Substitutions in a minibinder against a bacterial cytochrome c domain-containing protein

The target is a bacterial cytochrome c domain-containing protein: MSAGPRKGRYVLPLLIWSLAGCWTPSPNLTRGEVLFDTCRLCHGSDGLGNPGLQAPAIAGLPQWYIEGQLEKFRTGIRGVHPEDAPGMLMRPSAVALSEEEDIEAVAEHVASLSPDREVSVVLEGQAELGAATYSGVCSACHGPDATGNEVLGAPPLVLLDAWYMLTQLRNFKTGIRGSHPRDTWGMTMKINADALSEDDMKDVITYISTLR

The starting binder is: PPLTQEQKEDLEKMEALLKLFNAEYEGTKDQDFKAAIDEFRQKKDDFKEMAKSGEVKDFDEFKKLK

The two are predicted to dock like this:
Amino acid sequence: MSAGPRKGRYVLPLLIWSLAGCWTPSPNLTRGEVLFDTCRLCHGSDGLGNPGLQAPAIAGLPQWYIEGQLEKFRTGIRGVHPEDAPGMLMRPSAVALSEEEDIEAVAEHVASLSPDREVSVVLEGQAELGAATYSGVCSACHGPDATGNEVLGAPPLVLLDAWYMLTQLRNFKTGIRGSHPRDTWGMTMKINADALSEDDMKDVITYISTLR
Amino acid sequence: PPLTQEQKEDLEKMEALLKLFNAEYEGTKDQDFKAAIDEFRQKKDDFKEMAKSGEVKDFDEFKKLK
Repeated sequence: MSAGPRKGRYVLPLLIWSLAGCWTPSPNLTRGEVLFDTCRLCHGSDGLGNPGLQAPAIAGLPQWYIEGQLEKFRTGIRGVHPEDAPGMLMRPSAVALSEEEDIEAVAEHVASLSPDREVSVVLEGQAELGAATYSGVCSACHGPDATGNEVLGAPPLVLLDAWYMLTQLRNFKTGIRGSHPRDTWGMTMKINADALSEDDMKDVITYISTLR
Repeated sequence: PPLTQEQKEDLEKMEALLKLFNAEYEGTKDQDFKAAIDEFRQKKDDFKEMAKSGEVKDFDEFKKLK
């Protein structure tokens, strides 16, 4: 509760004035907005990420996916592998969301953020080859337009940055991600990622980037 | 030029996150994680310097420049 007790608000006018103008919670702030305040220092207040901190764009990702990933980070299903340093950075923040309602609230807020941004750098893959790979390996779960399928645990891919998708495919292929027995859909992704060469990964991500 | 209240709050929150990251590092001793923590610390220091010079008003503006 960052607002603190509402208090006697004027005896120290210089201190109170400078603090009261910056931190009192608005009556219209949701629980998710309040909880997101620390997340923005890596993902941005707009949720569009920060590649320099290896924080992906998460704005507009579906609530079910964000909830699921926060639970995996919090419980050690994700973000504990020694070679997943960015995932390890996520764990303290996820653990701090101690109540199920906190996870639900912050995920709802993230899902409400606009995913719109300028597309900057894409991988130098061959999109035609990527389209064939996507159709053969990916589309059954992620859909022909890469917008995902909740029933199959497949998130939308069109909202993700190319660098993040490549990192995650490499992590799935090497077992850094998707190896935990309780990560059912992650294990499925590991099997599919294992079938892809490095060039296949770059090609398919280049294709996915064109669907945006 | 003195830091604004907004800049001070962003820096305080980054320091609080560093404290959490370092506590987690003490439990794991993972060197790649240590390097990631050091990268976050460097971003905080860079932000502080740009805030002092007046180049950025808050961390979100700093993020867009970097």

The structures and binding effects below, however plausible, are only computed predictions.

Asp30→Asn is predicted to make this binder stick to the target more tightly. In the loop after helix 1, the aspartate simply rests against target Pro82. Asparagine hydrogen bonds to that proline's backbone and reaches target Met88, probably helped by an amide that can donate a hydrogen bond. This variant becomes the baseline.

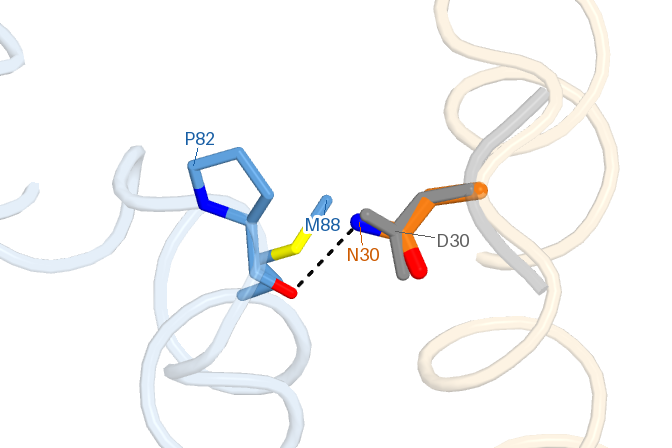
Asp30→Asn beside target Pro82 and Met88, with the old side chain gray, the new one orange and target residues blue. The close-ups each come from a single predicted structure, whose polar contacts are dashed; the text goes by what most predictions agree on, which may be fewer bonds.

The Phe33→Leu variant looks neither better nor worse than the baseline in the predictions. Either side chain on helix 2 lies against target Met88 and Leu89, so the aromatic ring seems dispensable. The baseline keeps Phe33.

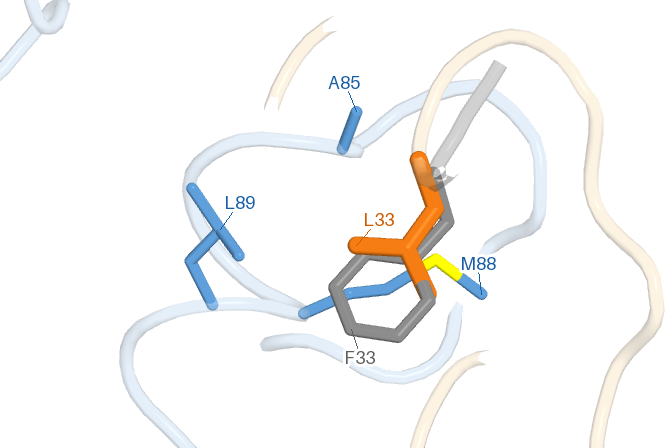
Phe33→Leu with target Ala85, Met88 and Leu89.

When introduced into helix 3, Asp60→Leu severely impairs predicted binding. The aspartate hydrogen bonds to both the side chain and backbone of target Ser45. Leucine's side chain can do neither, which may be why the variant has no reliably modelled placement. Asp60 stays.

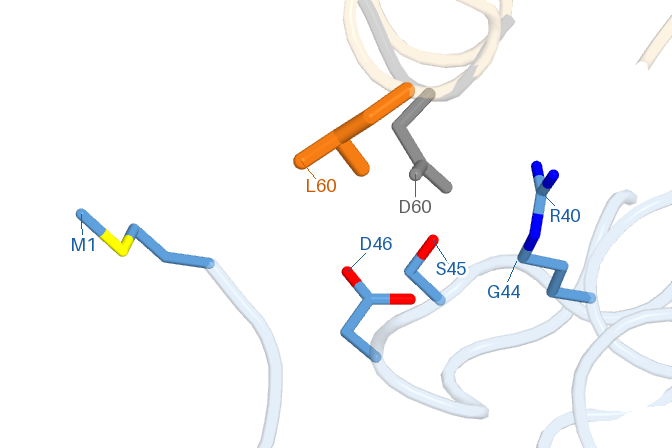
Asp60→Leu near target Gly44, Ser45 and Asp46.

The Lys13→Thr variant shows reduced predicted binding. On helix 1, the lysine forms a salt bridge with target Asp37, despite sitting near the target's positive Arg40. Threonine instead touches target Thr38 and Leu41, apparently too little to repay the lost charge pair, so Lys13 remains.

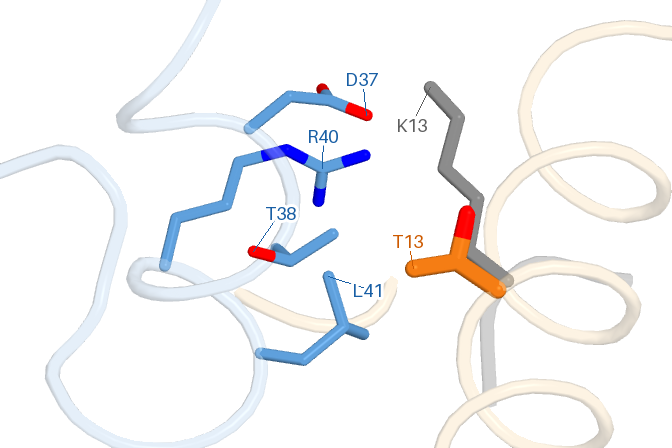
Lys13→Thr among target Asp37, Thr38, Arg40 and Leu41.

With Phe59→Arg, the binder is expected to bind less strongly. This helix 3 position trades a hydrophobic contact with target Leu41 for a salt bridge to target Asp37, while pressing against target Arg40. Lost packing and charge repulsion plausibly outweigh the new bridge, and the substitution is dropped.

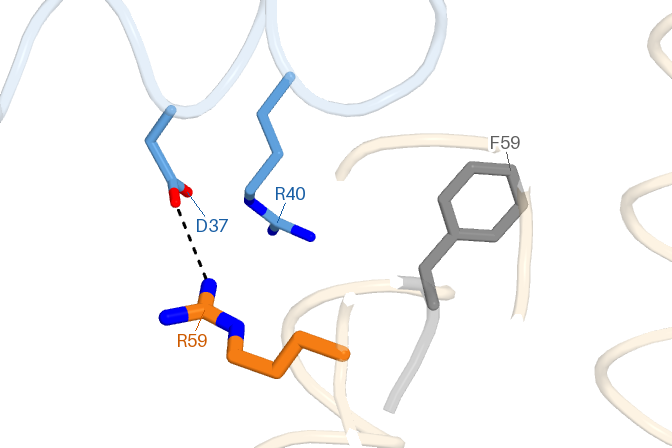
Phe59→Arg with target Asp37 and Arg40, the old binder laid onto the new pose.

As for Phe21→Ile/Phe33→Pro, the binder ends up with far worse predicted binding. In the baseline, Phe21 on helix 1 covers target Leu89 and Pro92, and Phe33 covers target Met88 and Leu89. The variant finds no convincing docking position. Proline may distort helix 2, but its effect cannot be separated from the isoleucine's. Neither is kept.

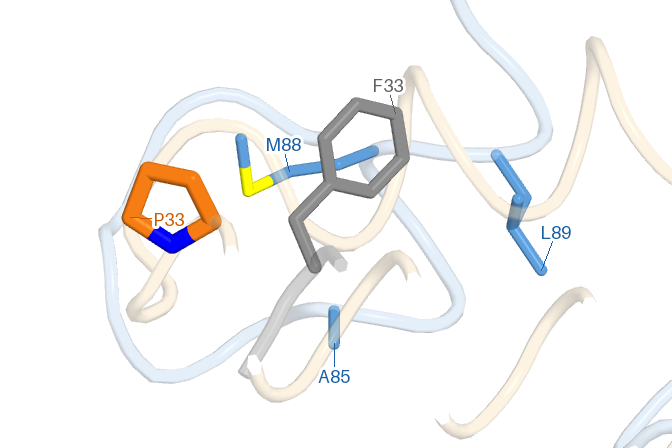
Phe33→Pro near target Ala85, Met88 and Leu89, the variant laid onto the earlier design's pose.

Put simply, Phe33→Gly/Phe40→Met makes the modelled binder stick much less tightly. Glycine removes the side chain facing target Met88 and Leu89, while methionine replaces the helix 2 ring lying on target Cys42 and Leu53. The resulting complex is too uncertain to read, and either substitution could be responsible. The baseline stands.

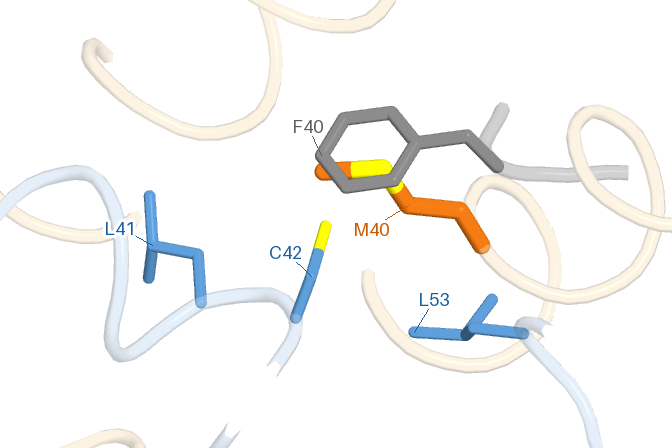
Phe40→Met with target Leu41, Cys42 and Leu53.

The Leu17→Phe variant looks like a worse binder than the baseline in the predictions. The leucine on helix 1 sits against target Leu41, whereas with phenylalanine the binder cannot be placed with confidence. The ring may be too bulky here, and Leu17 stays.

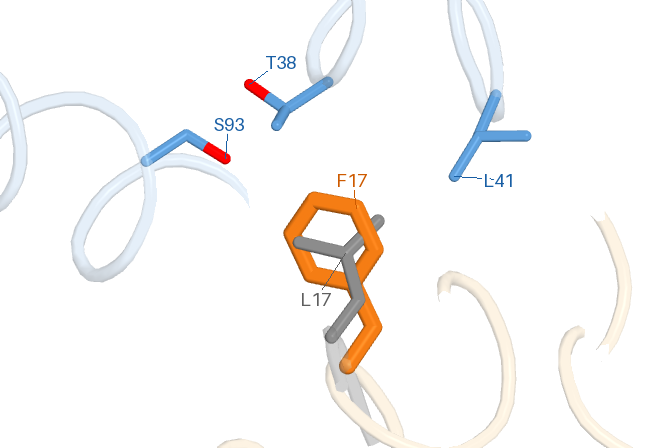
Leu17→Phe near target Thr38, Leu41 and Ser93.

When introduced together, Leu17→Ile/Ile37→Met impair predicted binding. Binder position 17 still meets target Leu41, and position 37 on helix 2 only grazes target Leu89 before and after. The contacts do not explain the loss, and both substitutions are set aside.

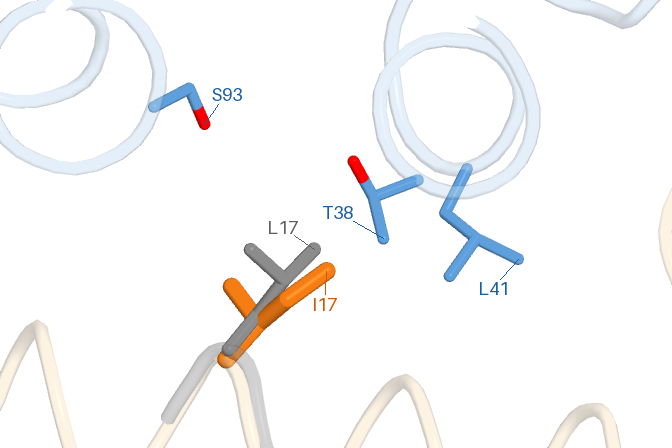
Leu17→Ile near target Thr38, Leu41 and Ser93.

The Lys63→Phe variant shows greatly improved predicted binding. On helix 3, the lysine touches target Gly44 and Asn50, pairs with target Asp46 and hydrogen bonds to the backbone of target Gly49. Phenylalanine gives up those polar bonds but spreads across target Cys42, His43, Gly44, Gly49 and Asn50. Glycines leave the backbone exposed, which probably suits a flat ring. Elsewhere, binder Phe40 gains contact with target Leu41, and binder Asp60 loses its bond to the backbone of target Ser45. This is the new baseline.

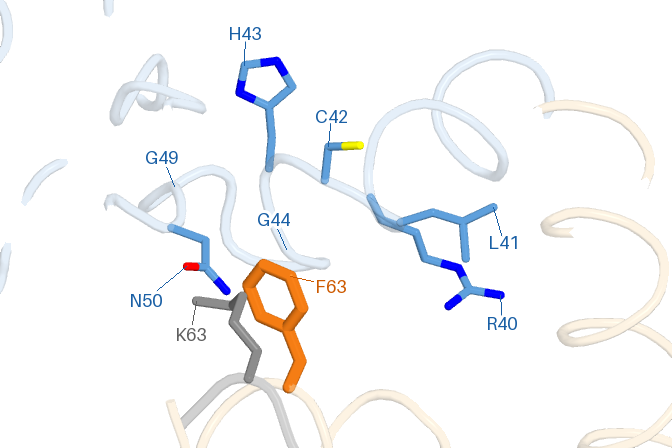
Lys63→Phe with target Cys42, His43, Gly44, Gly49 and Asn50.

Given Lys52→Glu, the binder is expected to bind about as strongly as before. Neither residue at this helix 2 position makes lasting contact with the target, which likely explains why reversing the charge matters so little. Lys52 is retained.

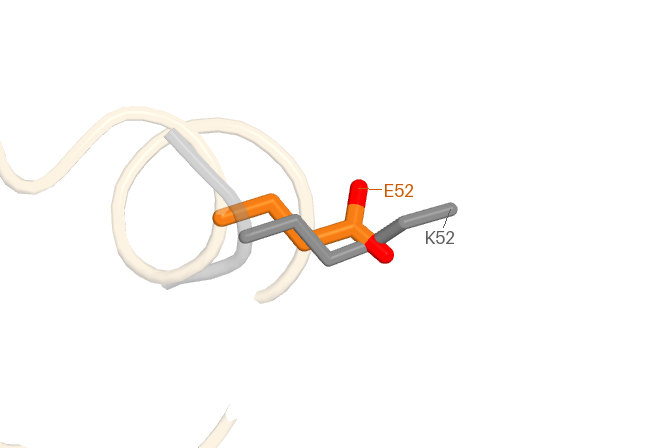
Lys52→Glu, with no target residue close enough to draw.

As for Lys43→Phe, the binder ends up binding better in the prediction. Both residues reach from helix 2 to target Leu53, so no new partner explains the gain, though a hydrophobic ring may suit leucine better than a charged side chain does. Phe43 joins the baseline.

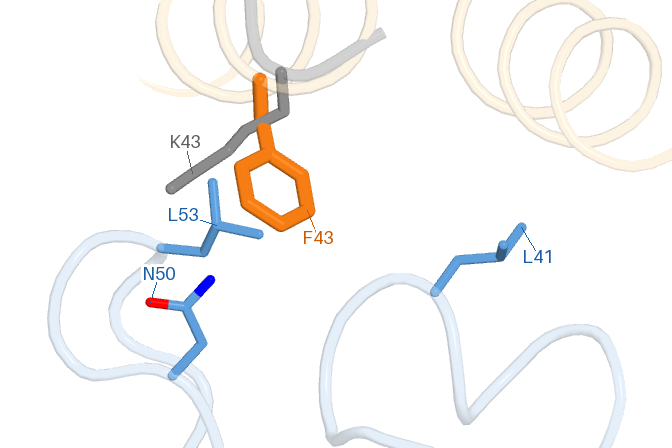
Lys43→Phe with target Leu41, Asn50 and Leu53.

Asp32→Lys/Phe33→Val makes the modelled binder stick more tightly. On helix 2, Asp32 only brushes target Ala85, whereas Lys32 forms a salt bridge with target Glu83. The smaller Val33 keeps contact with target Met88 but loses Leu89. Meanwhile, binder Tyr25 settles against target Met88 and hydrogen bonds to its backbone, and binder Glu24 gains contact with target Pro92. The charge pair, the repacking or both could supply the benefit, and both substitutions enter the baseline.

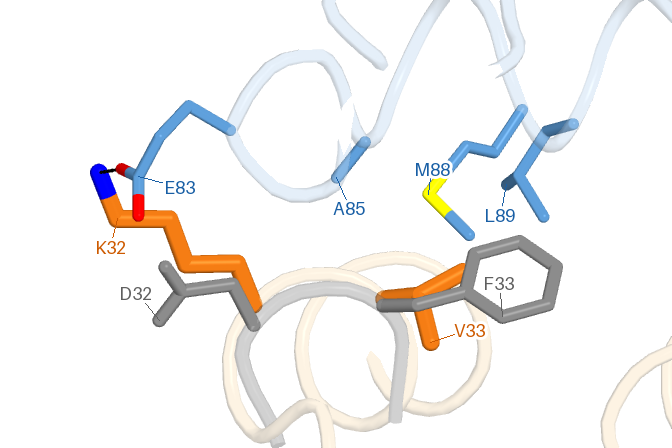
Asp32→Lys/Phe33→Val with target Glu83, Ala85, Met88 and Leu89.

The Leu20→Ile/Val33→Leu variant looks about level with the baseline in predicted binding. Position 20 on helix 1 touches target Pro92 either way. Leu33 regains target Leu89, but the contacts just gained by binder Glu24 and Tyr25 disappear, so the effects may cancel. Neither substitution is adopted.

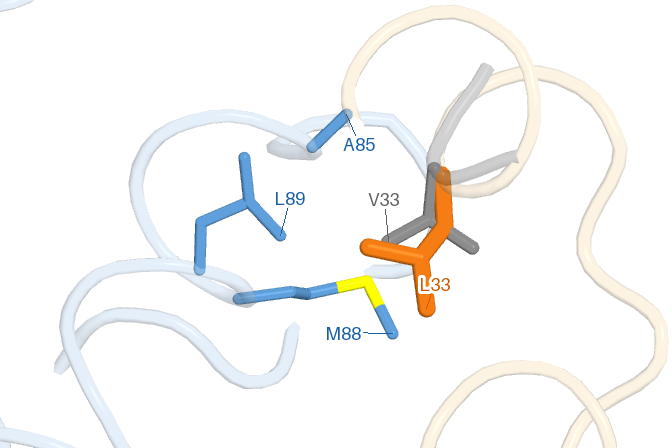
Val33→Leu with target Ala85, Met88 and Leu89.

When introduced into the baseline, Phe63→His has little effect on predicted binding. Histidine covers less of the target than phenylalanine, lying against just Cys42 and Gly44, but it hydrogen bonds to both backbones. Those bonds may offset the narrower packing. Phe63 stays.

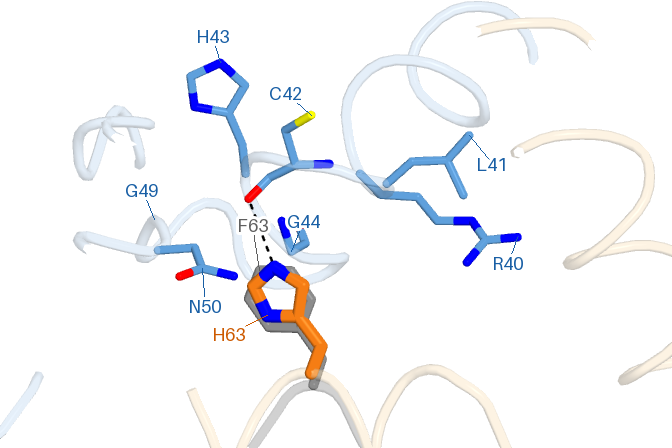
Phe63→His with target Cys42, His43, Gly44, Gly49 and Asn50.

The best design overall carries Asp30→Asn/Asp32→Lys/Phe33→Val/Lys43→Phe/Lys63→Phe and is predicted to bind far better than the start: PPLTQEQKEDLEKMEALLKLFNAEYEGTKNQKVKAAIDEFRQFKDDFKEMAKSGEVKDFDEFFKLK

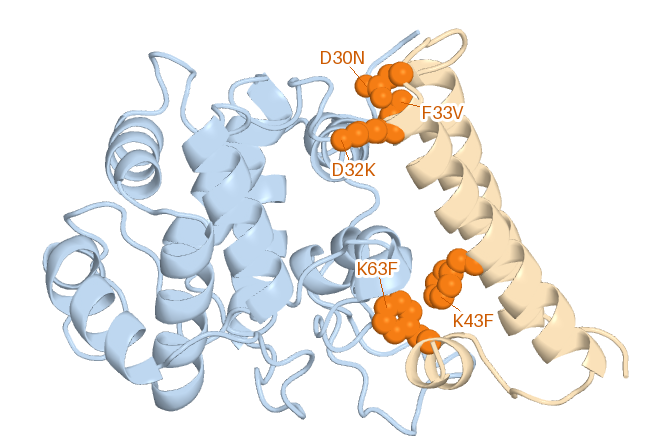
The final complex, with the target pale blue, the binder pale orange and side chains that differ from the start as orange spheres.

Against this target, the predictions favor a flat ring at binder position 63, either phenylalanine or histidine, over the target's Cys42 to Gly44 stretch. They also favor hydrophobic cover for target Leu41 and Leu53, supplied by binder Leu17, Phe40, Phe43 and Phe59. At the target's Met88, Leu89 and Pro92 patch, binder Phe21 and Tyr25 provide packing, and position 33 accepts several hydrophobic side chains, with valine tested only alongside Lys32.

The favored polar residues each have a particular partner: binder Lys13 with target Asp37, Asp60 with target Ser45, Asn30 with the backbone of target Pro82, and possibly Lys32 with target Glu83. The predictions argue against trading the polar bonds at binder positions 13 and 60 for packing, enlarging Leu17 to a ring, or putting arginine at 59 beside target Arg40. Proline and glycine at 33 also look risky, although each appears only with a second substitution.